# Reading a minibinder interface, mutation by mutation

The target is Activator of Hsp90 ATPase homologue 1/2-like C-terminal domain-containing protein, from Streptomyces.

Target sequence: MPIAHGTGERRDGDHWLLHFAPHLAEAYETVWQALTTPEGLRGWLAEAEVLERHLGGAVALRWLTGPGRLYSGRVTAWDVERVAEYTLAEHGRIRFHLEPLGTDSTLIRFTNERQGSEADLPAGLAGWHEHFLLLESYLSGTPADWPAWTDTRRTALRTQYE

Starting minibinder sequence: MSLRERKLEKGKEQVVKYALDNPEAMTEEGFERLVRDTRSPESYELLLADALELWREELRRRGR

Modelled complex:
Amino acid sequence: MPIAHGTGERRDGDHWLLHFAPHLAEAYETVWQALTTPEGLRGWLAEAEVLERHLGGAVALRWLTGPGRLYSGRVTAWDVERVAEYTLAEHGRIRFHLEPLGTDSTLIRFTNERQGSEADLPAGLAGWHEHFLLLESYLSGTPADWPAWTDTRRTALRTQYE
Amino acid sequence: MSLRERKLEKGKEQVVKYALDNPEAMTEEGFERLVRDTRSPESYELLLADALELWREELRRRGR
């Protein structure tokens, strides 16, 4: 299923705000679990080696789409089943705001505030777009198979954002 | 205490604890921004007055 294209907004110099608003055919409680538990996150985004689920808690995520670098930071917003924000080295501020649209439908208002040049913008947008496609698959019962993951779709998405 | 009231009380305590643990340049305006940025808009409107009052009381208790 297609995810609507995200956008980038320049804030200051090399400081950008990326936006997505995926609509998911899933209850907000289920979406919350996908965004805020190690099992959920591994299914579409990253391996959570540390995840202290409260405001100010420690978080450390390892992306499996690359060399496996670990990115550490803090939970910088937390309102159970409504808002989660992880602020991590290099990836910046990653915010999920859940709006229930019905019993089995959820809108995520997503932003990622990060440093990067304008030339980096298509890669950033393609990366999040790819992960939101993986999230749809996870919620439909197909967790990401990281050993089998290839960069083919993300590269095609990058071209669309260029 | 109802489930809703328990969630609001816990949210208030968490934001106040966070502000006390991170006191650098925490003015009353700064605290308001903290509540706005860390909660959903609905939760912010429900929590702000009580959280601010609790934060002020804790500062007084600690002599700050």

Every structure and binding effect described here is computed rather than measured.

## 1. K7N and A49P

Together, the binder mutations K7N and A49P likely favor complex formation. In helix 1, K7 only grazes the target's E81, whereas the shorter, neutral N7 hydrogen-bonds to target D79 and rests against V80. Position 49, in helix 3, makes no lasting target contact as either alanine or proline. The binder's R4 also comes near the target's R82, a potentially repulsive pairing.

The new N7 contacts are a plausible source of the gain, but proline could alter the binder's shape, and the two effects cannot be separated. Both mutations are carried forward in the running best.

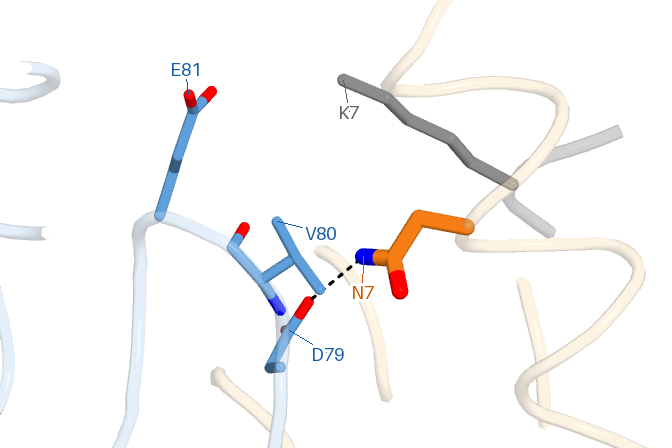
K7N is shown with the old side chain in gray, the new one in orange, and target residues D79, V80 and E81 in blue. Only one of the repeated predictions is pictured each time, with dashes for its possible hydrogen bonds; the text goes by what most predictions agree on, which may be fewer bonds.

## 2. Y18Q

Y18Q is expected to weaken binding greatly. Y18, in helix 1, lays its ring against the target's L55 and G56. Glutamine keeps only the L55 contact. The binder's Q14 now leans on that leucine too, but its N7 loses the hydrogen bond and its R39 the salt bridge to target D79.

Glycine leaves the backbone exposed, so a broad, flat ring probably covers this patch better than a flexible polar chain can. Y18 stays.

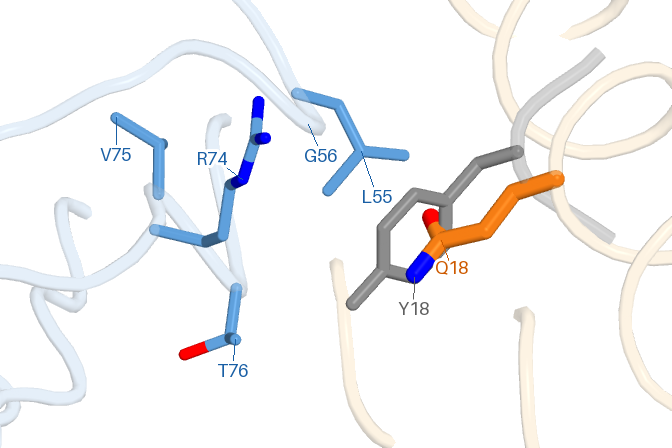
Y18Q is shown with target residues L55, G56 and R74 to T76.

## 3. R4E and Y18E

If the binder is given R4E and Y18E, it will likely bind the target far worse. In the running best, R4 of helix 1 forms a salt bridge with target D79 and a hydrogen bond to the backbone of V80, while the binder's Y18 covers target L55 and G56. The variant cannot be placed reliably on the target, so its contacts are unknown.

One glutamate would face an acidic residue and the other would bring charge to a nonpolar patch. Either could be costly, and neither is kept.

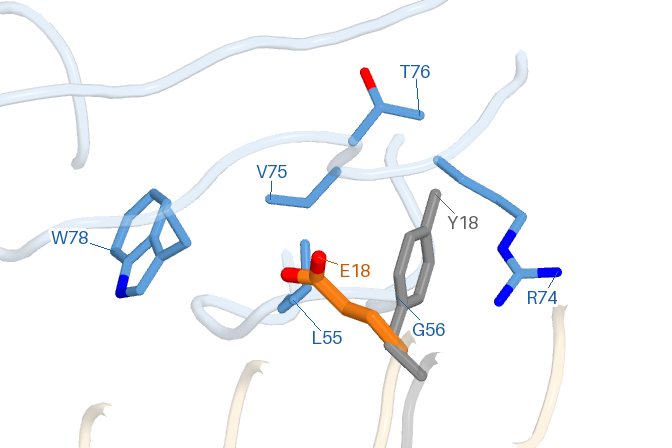
Y18E is shown on the earlier design's pose, near target residues including L55, G56 and W78.

## 4. R4Y and N7F

The pair R4Y and N7F is flagged as probably much looser than the running best. These helix 1 positions normally offer polar groups to the target's D79 and also touch V80. With both made aromatic, the prediction yields no trustworthy arrangement of the complex.

Tyrosine cannot replace a salt bridge, and the phenylalanine ring cannot reproduce the amide's hydrogen bond. Lost polar contacts or added bulk may be responsible, though neither mutation can be singled out. The running best is unchanged.

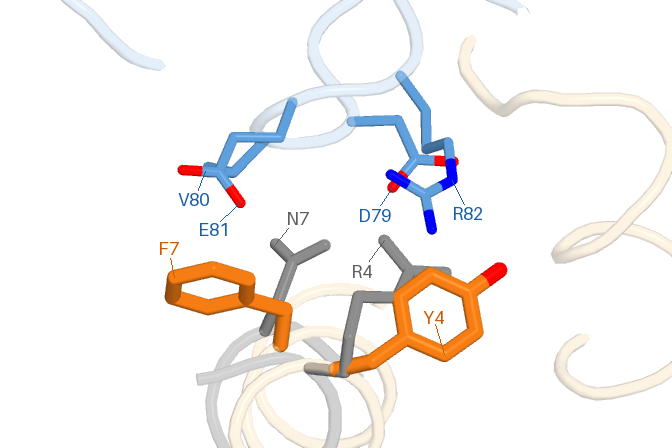
R4Y and N7F are shown with target residues D79 to R82.

## 5. T38R

The T38R variant, built from the running best, is predicted to be the much weaker binder. T38, in helix 2, nestles against the target's L55 and A77 and shares a backbone-to-backbone hydrogen bond with W78. Arginine preserves that bond and the L55 contact, but trades target A77 for T76, whose backbone it hydrogen-bonds. It also approaches the positively charged target R93.

Elsewhere, binder S40 gains packing against target D79, and binder E42 a hydrogen bond to target H97. Added contacts need not mean a better design: charge repulsion and the loss of a compact fit probably outweigh them. T38 is retained.

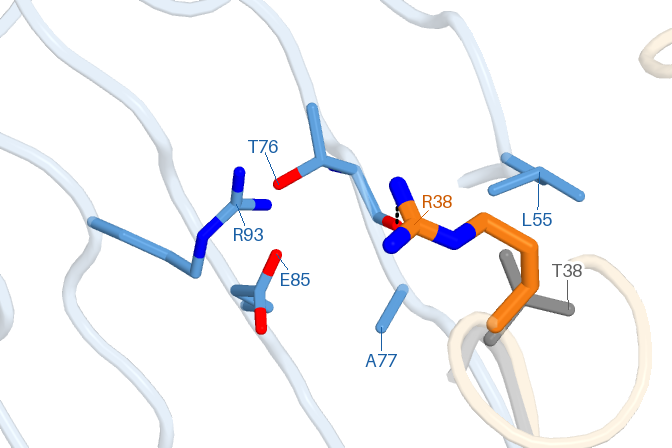
T38R is shown with target residues L55, T76, A77, E85 and R93.

## 6. Y18N

Y18N likely disfavors complex formation strongly. Like glutamine before it, asparagine at this helix 1 position touches the target's L55 but not G56. This time no other contact changes, which strengthens the inference that a small amide cannot replace the ring's coverage of the patch. The tyrosine stays.

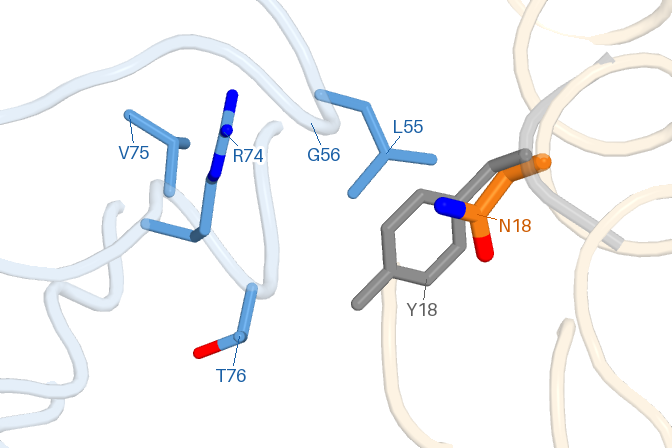
Y18N is shown with target residues L55, G56 and R74 to T76.

## 7. R39Y

R39Y is expected to leave binding about as is. R39, in the loop after helix 2, lies against target D79 and forms a salt bridge with it. It also hydrogen-bonds to the backbone of target W78 and, through its own backbone, to target R95. Tyrosine keeps only the packing against D79.

Meanwhile, binder Q14 settles against target L55 and hydrogen-bonds to the backbones of L55 and W78, while binder N7 loses its bond to target D79. Gains and losses may roughly cancel. The mutation is not adopted.

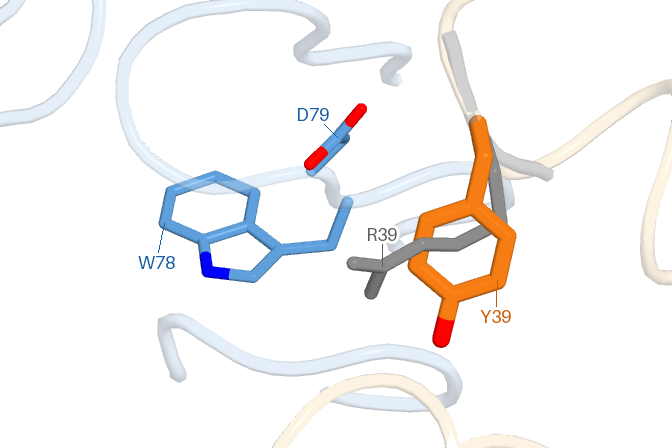
R39Y is shown with target residues W78 and D79.

## 8. Q14E and Y18L

Given Q14E and Y18L, both in helix 1, the binder will likely bind far worse. Q14 only brushes the target's L55 in the running best, and E14 does little more with target H54 and L55. At position 18, leucine contacts target L55 but misses G56. Binder N7 and R39 lose their hydrogen bond and salt bridge to target D79, and binder P41 comes off target H97.

The result fits the idea that position 18 needs a ring's shape as well as hydrophobicity, although the new charge at 14 may share the blame. Neither mutation is kept.

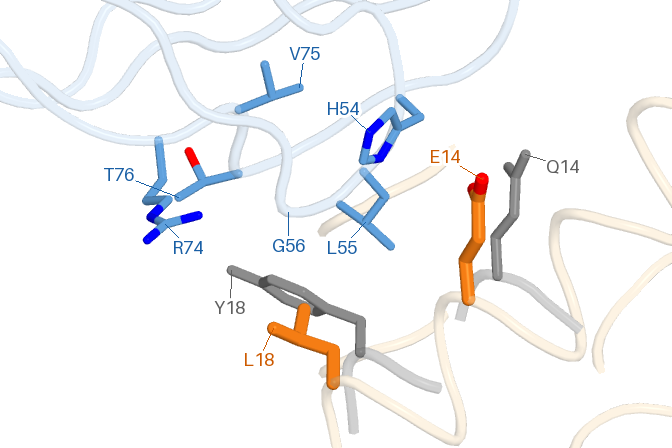
Q14E and Y18L are shown with target residues including H54, L55 and G56.

## 9. R39Q

R39Q is flagged as probably tighter than the running best. In this loop position, glutamine keeps the hydrogen bond to the target's W78 backbone and the packing against D79, while giving up the salt bridge and the bond to target R95. Binder Q14 gains packing against target L55 and hydrogen bonds to the L55 and W78 backbones. Binder N7 loses its bond to target D79.

The salt bridge therefore appears dispensable. The Q14 contacts may help, but they also appear with R39Y, which brings no gain, so they cannot be the whole explanation. R39Q joins the running best.

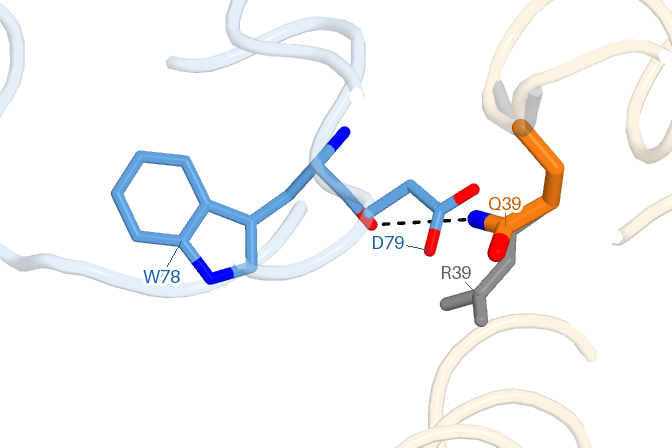
R39Q is shown with target residues W78 and D79.

## 10. R33Q

Built from the new running best, the R33Q variant is predicted to bind neither more strongly nor more weakly. Position 33, in helix 2, has no persistent target contact with either side chain, which probably explains why removing its charge matters little. R33 stays.

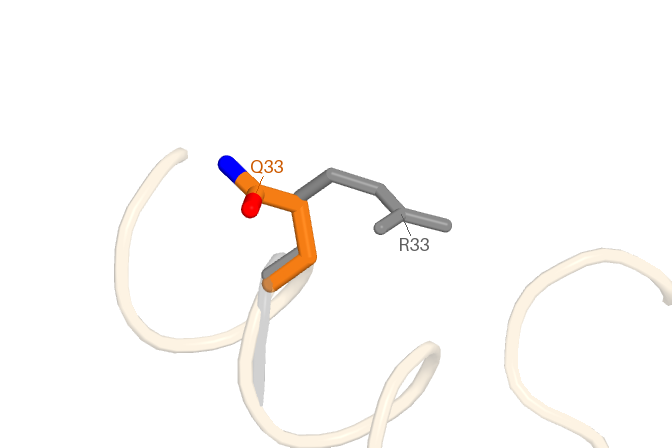
R33Q is shown, with no target residue near enough to draw.

## 11. Q39M

Q39M likely leaves complex formation unaffected. Methionine in this loop still lies against the target's D79 but lacks glutamine's hydrogen bond to the W78 backbone.

That bond thus seems optional too. Arginine, tyrosine, glutamine and methionine all pack against target D79, and their contacts do not fully explain the differences among them. Q39 remains in the running best.

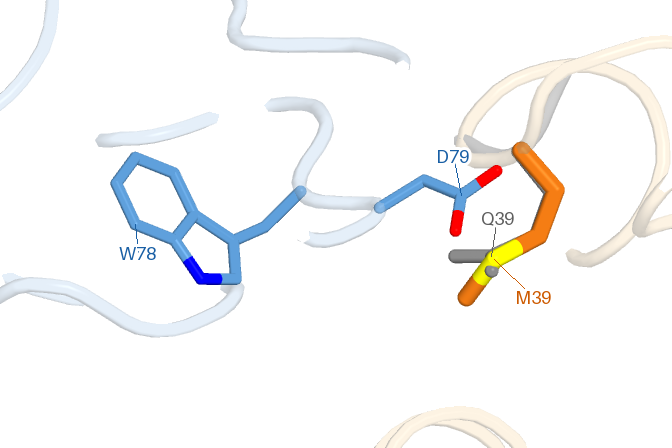
Q39M is shown with target residues W78 and D79.

## 12. L20V

L20V is expected to make no real difference to binding. Although it lies in helix 1 near Y18, position 20 does not steadily engage the target before or after the mutation. Residues two apart point to roughly opposite sides of a helix, which may explain the tolerance. L20 is retained.

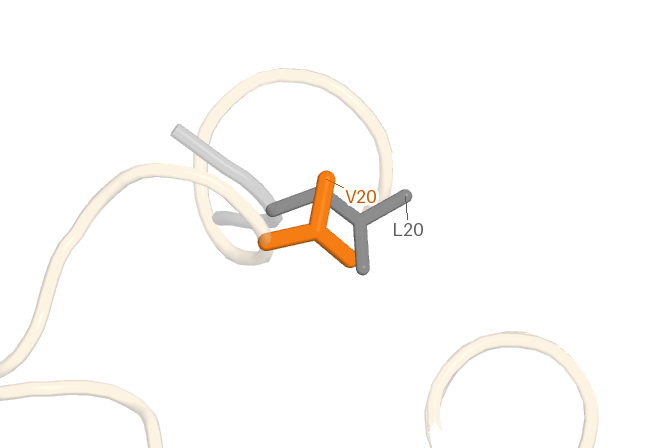
L20V is shown, with no target residue in drawing range.

## 13. D37E

If the binder is given D37E, it will likely bind the target no differently. This helix 2 residue hydrogen-bonds to target R95 through its backbone, and glutamate does the same. Lengthening the side chain while keeping its charge presumably matters little when the main chain makes the contact. D37 stays.

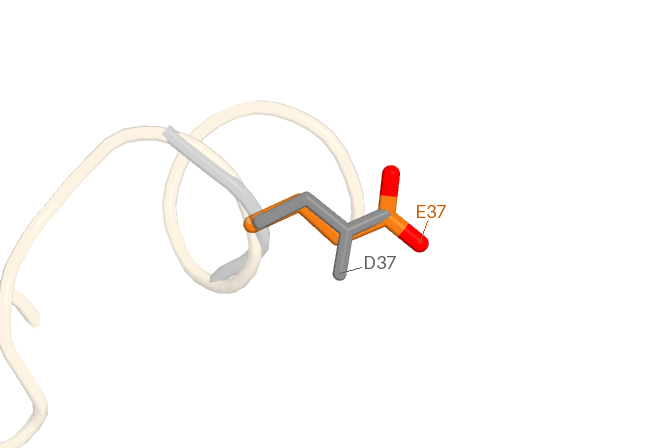
D37E is shown, with no target residue close enough to include.

## 14. R36H

R36H is probably indistinguishable from the running best. At this helix 2 position, arginine and histidine both make only glancing contact with the target's R95. The site seems too peripheral for the change in size and charge to register, and the mutation is not carried forward.

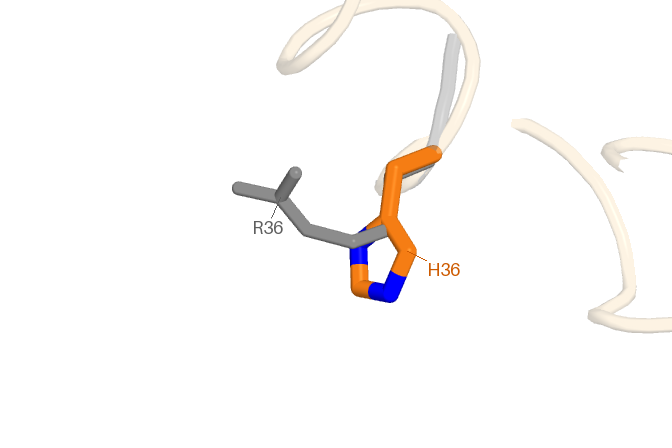
R36H is shown, with no target residue near enough to draw.

## 15. S40N

The S40N variant of the running best is modelled as the much weaker binder. S40, in the loop before helix 3, hydrogen-bonds to target D79 through both its backbone and its hydroxyl, and rests against target R82. Asparagine keeps the backbone bond and the packing, but its side chain bonds to target H97 instead.

Hydrogen bonds are not interchangeable. Serine's short reach probably places its hydroxyl just where the target's D79 can accept it, a geometry the larger amide does not reproduce. S40 stays.

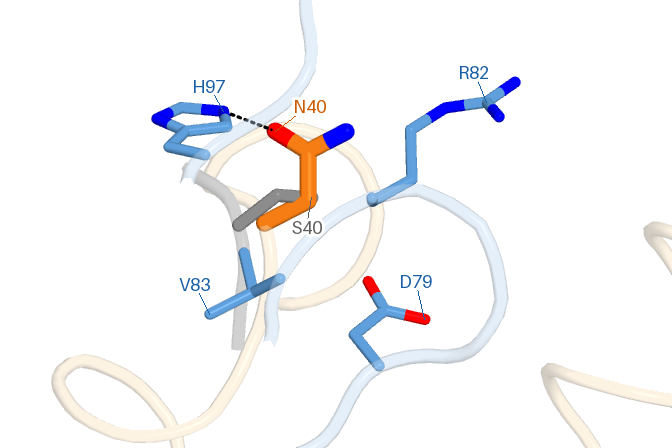
S40N is shown with target residues D79, R82, V83 and H97.

## 16. Q14I

Q14I likely disfavors complex formation. In the running best, Q14 reaches from helix 1 to lie against the target's L55 and W78 and hydrogen-bond to both backbones. Isoleucine retains only the L55 packing. Binder Y18 also loses contact with target G56, and binder S40 with target R82, although binder N7 gains a hydrogen bond to target E81.

A branched hydrocarbon cannot satisfy backbone polar groups, so losing the amide plausibly accounts for the decline. Q14 is retained.

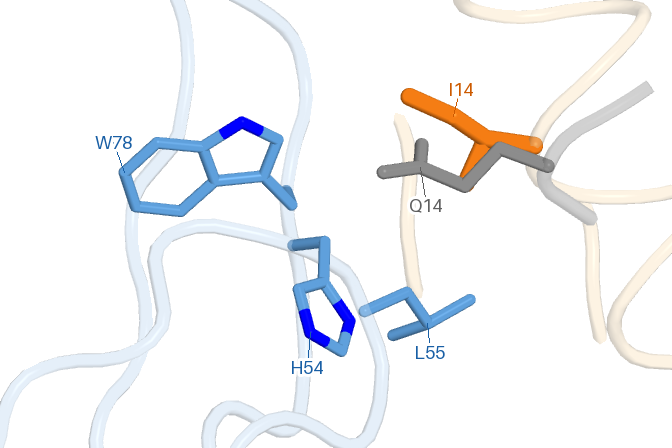
Q14I is shown with target residues H54, L55 and W78.

## 17. L3K

L3K is expected to improve binding. Near the start of helix 1, L3 makes no lasting contact with the target. Lysine forms salt bridges with target E29, in a helix, and E81, in a loop, and also lies against E81.

Its long, positively charged side chain probably helps by extending the interface to an acidic patch that leucine cannot use. L3K is carried forward.

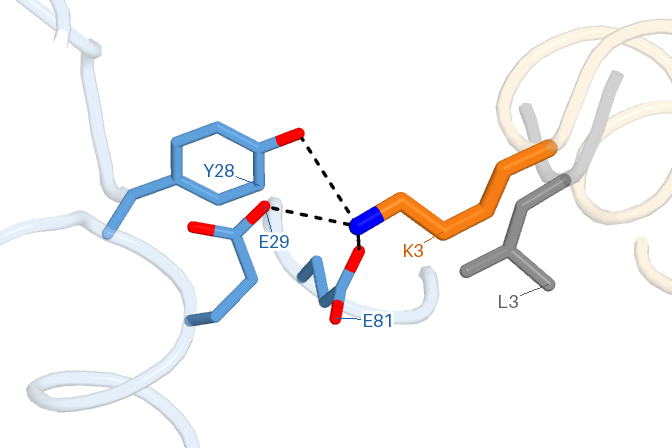
L3K is shown with target residues Y28, E29 and E81.

## What this target wants from a binder

The overall best design carries L3K, K7N, R39Q and A49P. It is predicted to bind far better than the starting design, and its interface is modelled with confidence.

Final sequence: MSKRERNLEKGKEQVVKYALDNPEAMTEEGFERLVRDTQSPESYELLLPDALELWREELRRRGR

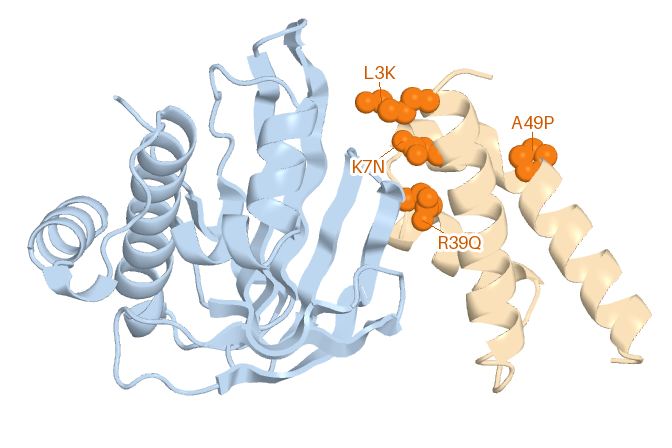
The whole final complex is shown with the target in pale blue, the binder in pale orange, and side chains that differ from the start as orange spheres.

The predictions favor a binder that covers the target's L55 and G56 while hydrogen-bonding along the strand containing W78 and D79. Binder position 18 does best with tyrosine, probably for its broad ring, and position 14 with glutamine, whose amide reaches the target's backbone. Position 38 favors a compact threonine against target L55 and A77, and position 40 a small hydroxyl directed at target D79.

Around this core, the predictions favor lysine at binder position 3, facing target E29 and E81. In the final model, binder R4 and S43 add polar contacts to target D79, while binder N7 and P41 rest against target V80 and H97, respectively. Their individual contributions are not isolated. Position 39 does well with a neutral, flexible glutamine or methionine, and positions 20, 33, 36 and 37 tolerate the one substitution tried at each.

The predictions argue against removing the ring at 18, putting arginine at 38 near target R93, enlarging serine 40 to asparagine, or replacing the amide at 14 with isoleucine. They also disfavor paired acidic residues at binder positions 4 and 18, and paired aromatic residues at 4 and 7.